# A helical minibinder against 7,8-dihydroneopterin aldolase

The binder covers a surface of 7,8-dihydroneopterin aldolase, from an Ignavibacteriales bacterium, where strands, loops and helices present a mixture of aromatic, aliphatic and charged side chains. It is a 64-residue minibinder that meets this surface with two helices and ends in a loop.

Target sequence: MSNIIRLKGASFYAYHGALQEEQNIGGKYEVDLEMHTDFSIAAKEDNLKKTIDYTEVYKYVNEIIHQKKYYLIESIASDIADKVLHHFPNVFRVTATVRKKSVPVGGLIDHVEAEVTRENGKS

Starting binder: QNPQIVRLKETIEKIKALLEAAGGNSPVLLRYLRDAKDVLALEEALDRYERRWRRRHGSSPPWR

Folding the sequences together gives this model.
């Protein structure tokens, strides 16, 4: 069980941050997901019903990033990872990366990012 | 109609107004404007394509 499905470069314009100016003018955000699953049967049968529906995964990411204002990209990444594990039981490990583009941190940088890994913690 | 598109259009107008007030020479505001316009173009294209699909097929596209 070492199969991975990735959703890379999902782009959004959203209004996050602790500063009022950030919440007012927004910014571009990018999300990557690395989802560990077993799609061996789906691949053998060419059966879309036995793998991860990345269209549905994208819907959850879109909902999370727009559902409320977040102060921290760490919180966005954490919520995405938790929701993916909760709603997609065939995913046993997920890494979510959130990039906040064009952040003026005393100079121009391309982005800051947060990366969160969650595993299905079956007790 | 899409509330994310509506809000993004409003944001673009805010950024343009701030950029005009700054004399058009803010590299930070120019990057924000570019980023906002890039996302808007993609969202409008997807929205337009989805509307044409629904009109032809009577249902949501399979990637939705």
């Amino acid at each position: 069980m070492s199969n991975i499905i990735r959703l890379k470069g999902a782009s959004f314009y959203a209004y996050h941050g602790a500063l009022q100016e950030e919440q007012n003018i927004g910014g571009k955000y990018e999300v990557d997901l690395e989802m560990h699953t077993d799609f061996s049967i789906a691949a053998k049968e060419d059966n879309l019903k036995k793998t991860i529906d990345y269209t549905e995964v994208y819907k959850y990411v879109n909902e999370i990033i727009h559902q409320k204002k977040y102060y921290l990209i760490e919180s966005i990444a954490s919520d995405i990872a938790d929701k993916v594990l909760h709603h997609f039981p065939n995913v046993f490990r997920v890494t979510a990366t959130v990039r906040k583009k064009s952040v003026p941190v005393g100079g121009l940088i391309d982005h800051v990012e947060a990366e969160v890994t969650r595993e299905n913690g079956k007790s | 109609q899409n509330p994310q598109i509506v809000r993004l259009k409003e944001t673009i107008e805010k950024i343009k107004a701030l950029l005009e007030a700054a004399g058009g020479n803010s590299p930070v505001l120019l990057r924000y404007l570019r980023d906002a316009k890039d996302v808007l173009a993609l969202e409008e294209a997807l929205d337009r394509y989805e509307r044409r699909w629904r009109r032809r097929h009577g249902s949501s596209p399979p990637w939705r």

Every structure and every effect on binding described here is computed, not measured. Each step applies one or more mutations to the template, meaning the best design so far. Mutations are always in the binder, and target residues are identified as such.

## The helices and the target's strands

What happens when Q4K, Y32R, D35I and R64K are made together? Predicted affinity falls sharply. In the template, Gln4 meets target His66, Tyr32 covers target Ile25, Gly26 and Ser102, and Asp35 hydrogen-bonds to that serine. The variant cannot be placed reliably on the target, so no single mutation can be blamed.

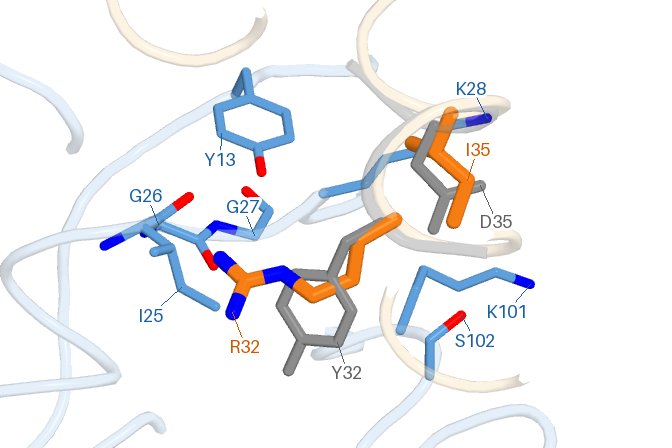
Y32R and D35I overlaid on the template's pose, with old side chains gray, new ones orange and target residues, including Ile25, Lys28 and Ser102, blue. The close-ups each come from a single predicted structure, whose polar contacts are dashed; only those that persist from model to model count as bonds in the text.

How does L8N, in helix 1, fare alone? It is predicted to be strongly deleterious. Leu8 rests against target Tyr13, whereas the asparagine variant has no dependable bound arrangement. A polar amide is probably a poor substitute for hydrocarbon beside that ring.

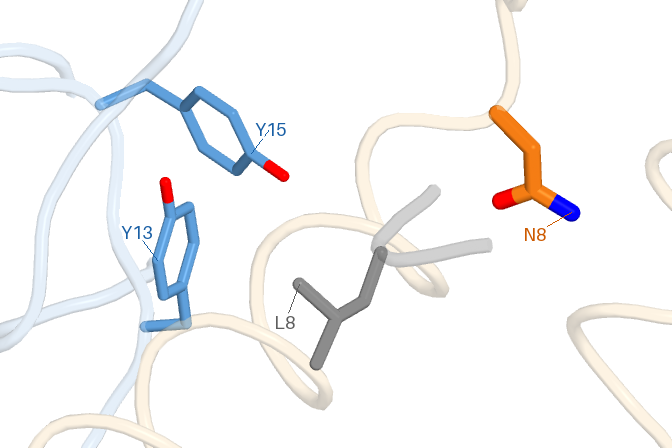
L8N overlaid on the template's pose, near target Tyr13 and Tyr15.

And A36M, in helix 2? This variant is far inferior by the score. Ala36 also lies against target Tyr13, and with methionine the placement becomes uncertain. The likely reason is size: a methyl group fits where a long side chain would push the helix away.

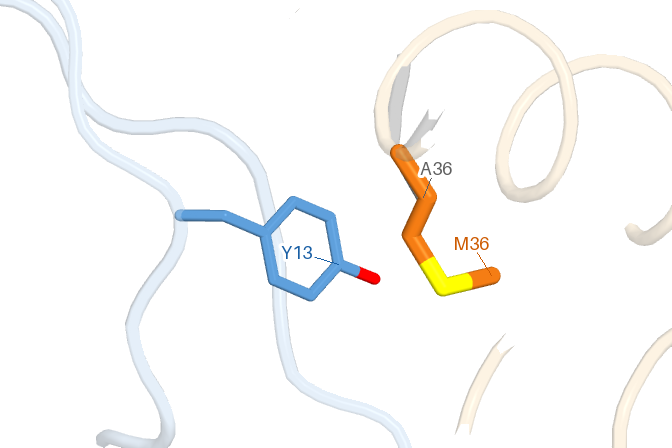
A36M beside target Tyr13.

What does Q4R do near the start of helix 1? It is expected to enhance affinity, and it joins the template. Glutamine and arginine both lie against target His66, so the contacts do not explain the gain, though greater reach or positive charge may contribute.

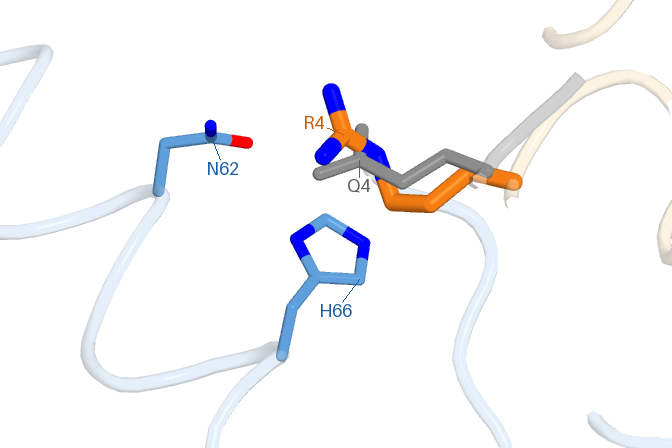
Q4R near target Asn62 and His66.

What follows from K37Q, V39I, L42I and Y49E, all in helix 2? Predicted affinity rises, and all four are carried forward. Only position 39 makes steady contact, with target Phe12, Tyr13 and Lys28 both before and after. Isoleucine's extra carbon may fill that space better, but this step does not isolate it. The gain comes although Asp35 loses its hydrogen bond to target Ser102.

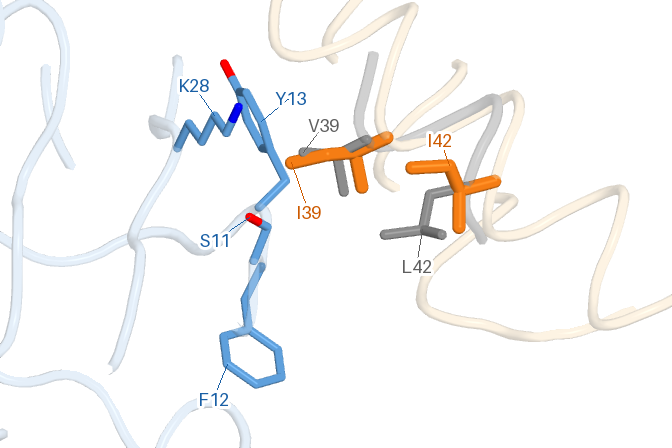
V39I and L42I with target Ser11, Phe12, Tyr13 and Lys28.

How does the template respond to Y32R with D35L? The pair is expected to reduce affinity greatly. Arg32 keeps contact with target Ile25 and forms a salt bridge with target Glu21, but leaves target Ser102. Leu35 meets target Lys28, as aspartate did. Meanwhile Arg31 comes close to the like-charged target Lys101. Whichever change is responsible, a new salt bridge does not guarantee a better design.

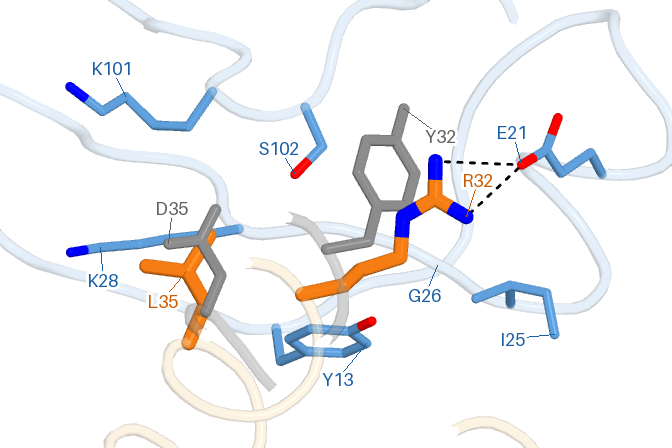
Y32R and D35L among target Glu21, Ile25, Lys28, Lys101 and Ser102.

What if R7E, L8F, D35R and I39L alter both helices? Predicted affinity drops steeply, and no reliable complex emerges. The original residues touch target Tyr15, Tyr13, Lys28 and Phe12. Arginine at 35 might be repelled by the lysine, but any of the four mutations could contribute.

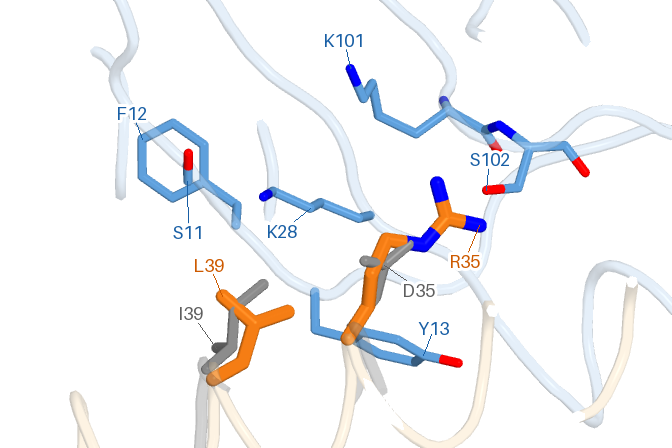
D35R and I39L overlaid on the template's pose, near target Phe12, Tyr13, Lys28 and Lys101.

Where do R7L, L8Y, D35Y and P62R leave the design? It is far inferior by the score. Arg7 and Leu8 had rested on target Tyr15 and Tyr13, and Asp35 on target Lys28, while Pro62 grazed target Thr55. With no trustworthy placement for the variant, the step says little about any one side chain.

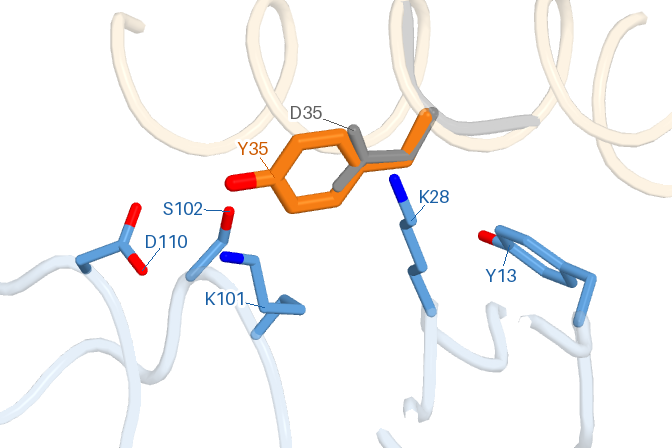
D35Y overlaid on the template's pose, near target Tyr13, Lys28, Lys101 and Ser102.

What comes of two aromatic mutations in helix 1, L8F and T11Y? They are predicted to be highly deleterious. The compact Thr11 sits among target Tyr13, Tyr15 and Ile25 and hydrogen-bonds to Tyr15, with Leu8 alongside. The variant's position is uncertain, plausibly because two rings overfill this site.

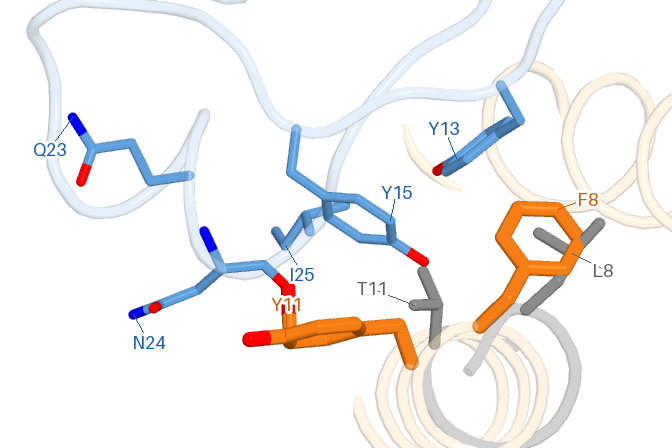
T11Y and L8F near target Tyr13, Tyr15 and Ile25.

What is the effect of Y32A with L46M? The pair is predicted to be neutral, and the template stays. Ala32 gives up tyrosine's contact with target Ile25 and only brushes target Tyr13 and Ser102, while position 46 has no steady partner in either design. The ring appears dispensable here, although new packing of Arg31 against target Lys101 may compensate despite their like charges.

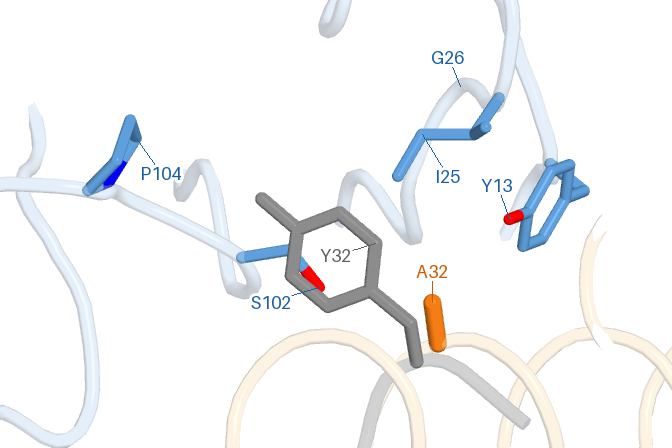
Y32A with target Tyr13, Ile25, Ser102 and Pro104.

## The binder's ends and the helices between them

How do R4A and R64L, at opposite ends of the chain, compare with the template? Predicted affinity falls. Ala4 no longer reaches target His66, whereas Leu64 preserves the backbone hydrogen bond to target Lys59, which needs no particular side chain. That makes R4A the likelier cause.

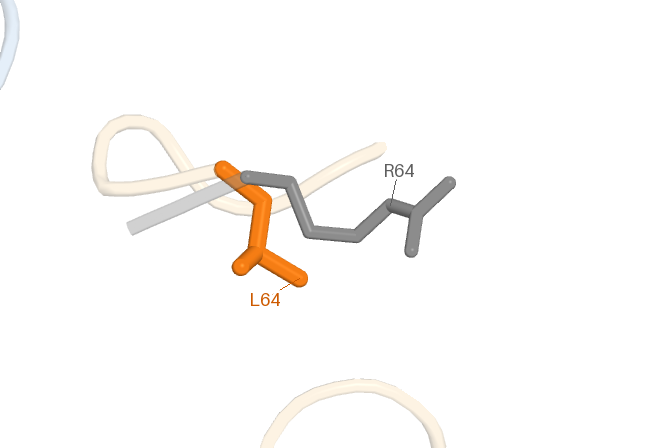
R64L, with no target residue close enough to be drawn.

What about R4D combined with Y32F? This is expected to reduce affinity severely. Phe32 retains tyrosine's contacts with target Ile25 and Ser102, but Asp4 loses target His66. Suspicion again falls on position 4, now short and reversed in charge, although the missing hydroxyl at 32 could also matter.

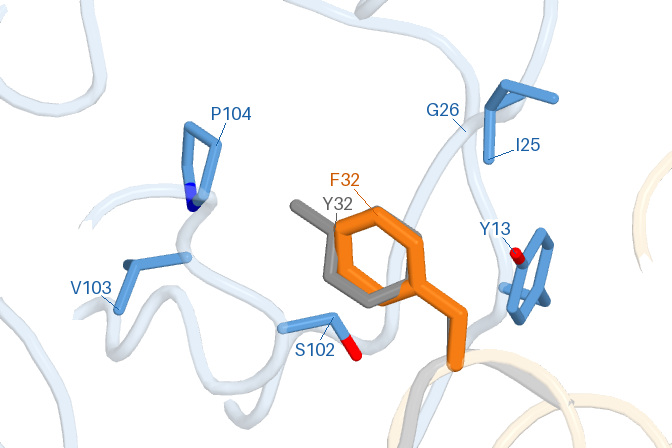
Y32F near target Ile25, Gly26, Ser102 and Pro104.

How do I15T, L18P, A36L and P62K fare as a set? The variant is far inferior by the score and has no credible docked position. Ile15, Leu18 and Pro62 had made only glancing contacts, but proline can break helix 1. Leucine at 36 may also crowd target Tyr13, as suspected for methionine.

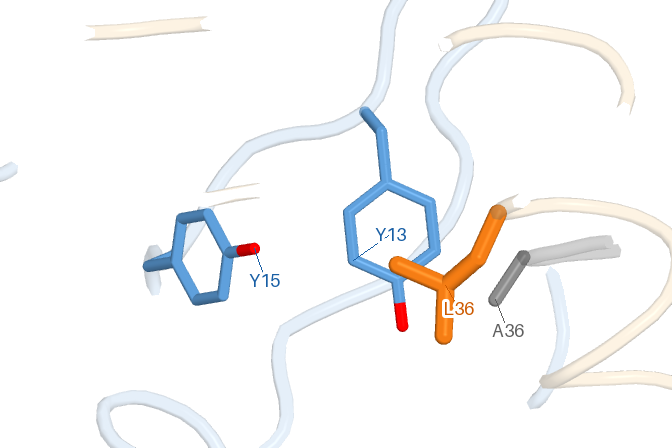
A36L beside target Tyr13 and Tyr15.

What happens when R4A is paired with P62K? The combination is predicted to be deleterious. Contact with target His66 disappears again. In the tail, position 62 grazes target Asp53 instead of Thr55, Trp63 gains a backbone hydrogen bond to that threonine, and Arg64 loses its bond to target Lys59. Two losses sharing R4A suggest that Arg4 matters, though neither isolates it.

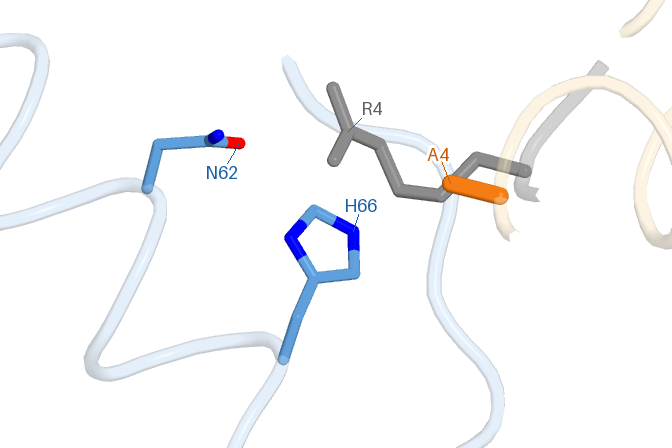
R4A near target Asn62 and His66.

## The face of helix 2

What does the single mutation D35S do? Predicted affinity falls a long way. Asp35 lies against target Lys28, and the serine variant cannot be positioned with confidence. Serine probably offers too little, having neither a charge to complement the lysine nor much surface to pack with.

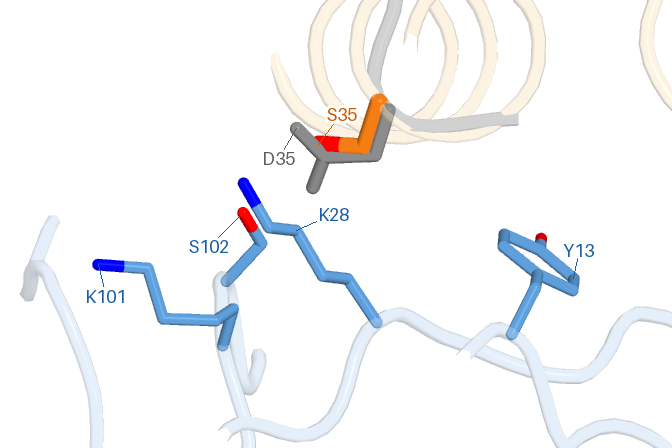
D35S overlaid on the template's pose, near target Tyr13, Lys28, Lys101 and Ser102.

And D35W together with R64Q? The result is superior by the score and becomes the template. Where aspartate met target Lys28, Trp35 spans target Tyr13, Lys28, Lys101 and Ser102. A broad indole suits both an aromatic neighbor and the long side chains of lysines, which may explain the gain.

Gln64 could contribute too, exchanging the backbone bond to target Lys59 for contact with target Glu63. Helix 1 also engages further: Arg4 forms a salt bridge with that glutamate, Arg7 hydrogen-bonds to the backbone of target Gln23, and Lys14 reaches target Ile25.

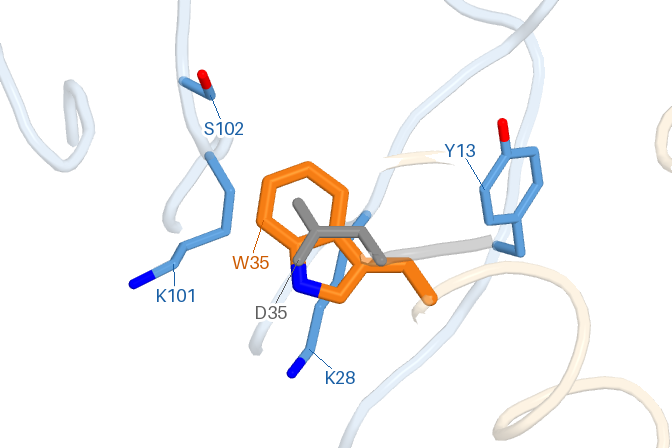
D35W among target Tyr13, Lys28, Lys101 and Ser102.

What results from I15F, I39F, L46A and E49Y? They are expected to reduce affinity greatly. Both phenylalanines keep their predecessors' partners, and Phe39 adds target Lys28. In this template, however, Leu46 lies against target Tyr58 and Lys59, and Glu49 forms a salt bridge with that lysine. These contacts vanish, as do the Arg4 salt bridge and the contacts of Thr11 and Lys14 with target Ile25. Lost anchoring, displacement by the larger rings, or both could be responsible.

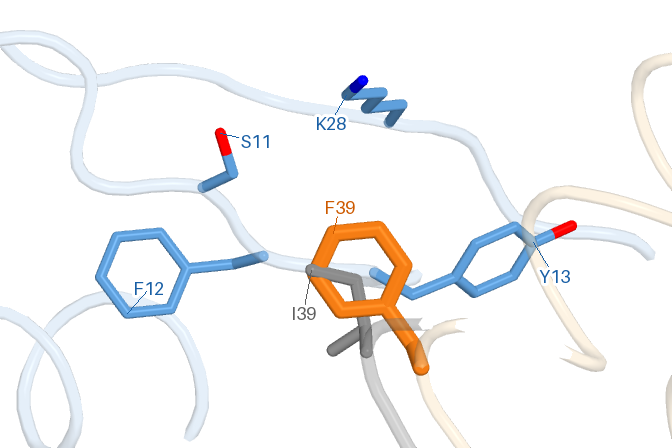
I39F with target Ser11, Phe12, Tyr13 and Lys28.

How does I39V fare alongside R56E? Predicted affinity falls. Valine still touches target Phe12 and Tyr13 but loses target Ser11, while neither residue at 56 has a steady partner. This supports a preference for isoleucine at 39, although the charge reversal at 56 could act indirectly.

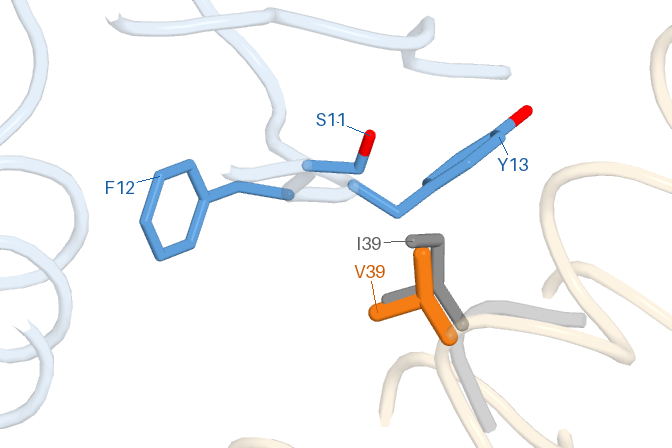
I39V beside target Ser11, Phe12 and Tyr13.

What do E13A and W35D do together? They are predicted to be deleterious. Asp35 keeps target Lys28 and hydrogen-bonds to target Ser102, but loses target Tyr13 and Lys101. Arg31 gains hydrogen bonds to the backbone of target Ile109 and Asp110 while nearing the positive target Lys101. The Arg4 salt bridge, the Lys14 contact and a hydrogen bond from Glu43 to target Asn62 all disappear. Because binder position 13 makes no steady contact, losing tryptophan is the likelier cause.

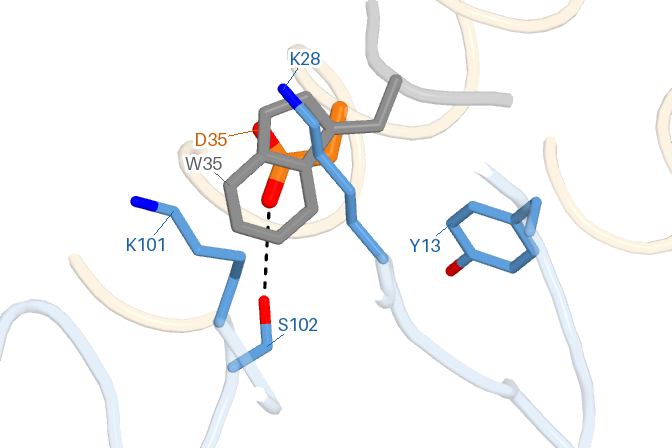
W35D among target Tyr13, Lys28, Lys101 and Ser102.

## The whole interface

The best design is the one formed by D35W and R64Q, which also carries Q4R, K37Q, V39I, L42I and Y49E. It is far superior to the start by the score, and its interface is predicted with confidence.

Final binder: QNPRIVRLKETIEKIKALLEAAGGNSPVLLRYLRWAQDILAIEEALDREERRWRRRHGSSPPWQ

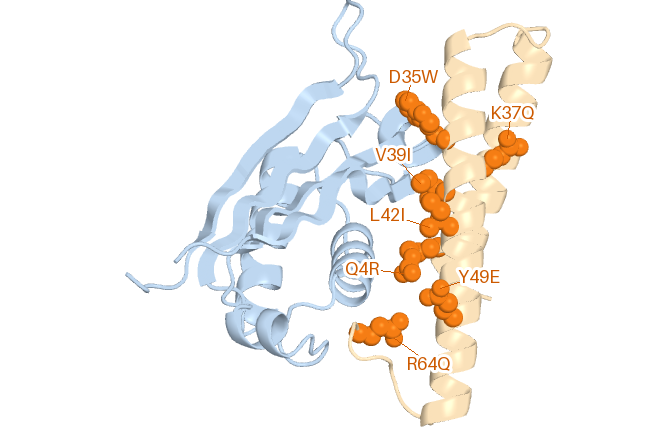
The final complex, with the target pale blue, the binder pale orange and side chains that differ from the start as orange spheres.

The predictions favor a close fit around target Tyr13, supplied by Leu8, Thr11, Trp35, Ala36 and Ile39. Single mutations support a nonpolar residue at 8 and a small one at 36. Combined mutations point to a compact hydrogen-bonding residue at 11, isoleucine at 39, and tryptophan at 35, where it can reach target Lys28 and Lys101.

Along the target's helices, the predictions favor a long, positive Arg4 beside target Glu63 and His66. Leu46, Glu49 and Trp63 gather around target Lys59, though their separate contributions are untested. Tyr32 appears less essential than its contacts suggest.

The changes to avoid, on these predictions, are asparagine at 8, serine at 35, bulk at 36, and short or acidic residues at 4. Aromatic rings at 8 or 11 and proline within helix 1 are also suspect, although they appear only alongside other mutations.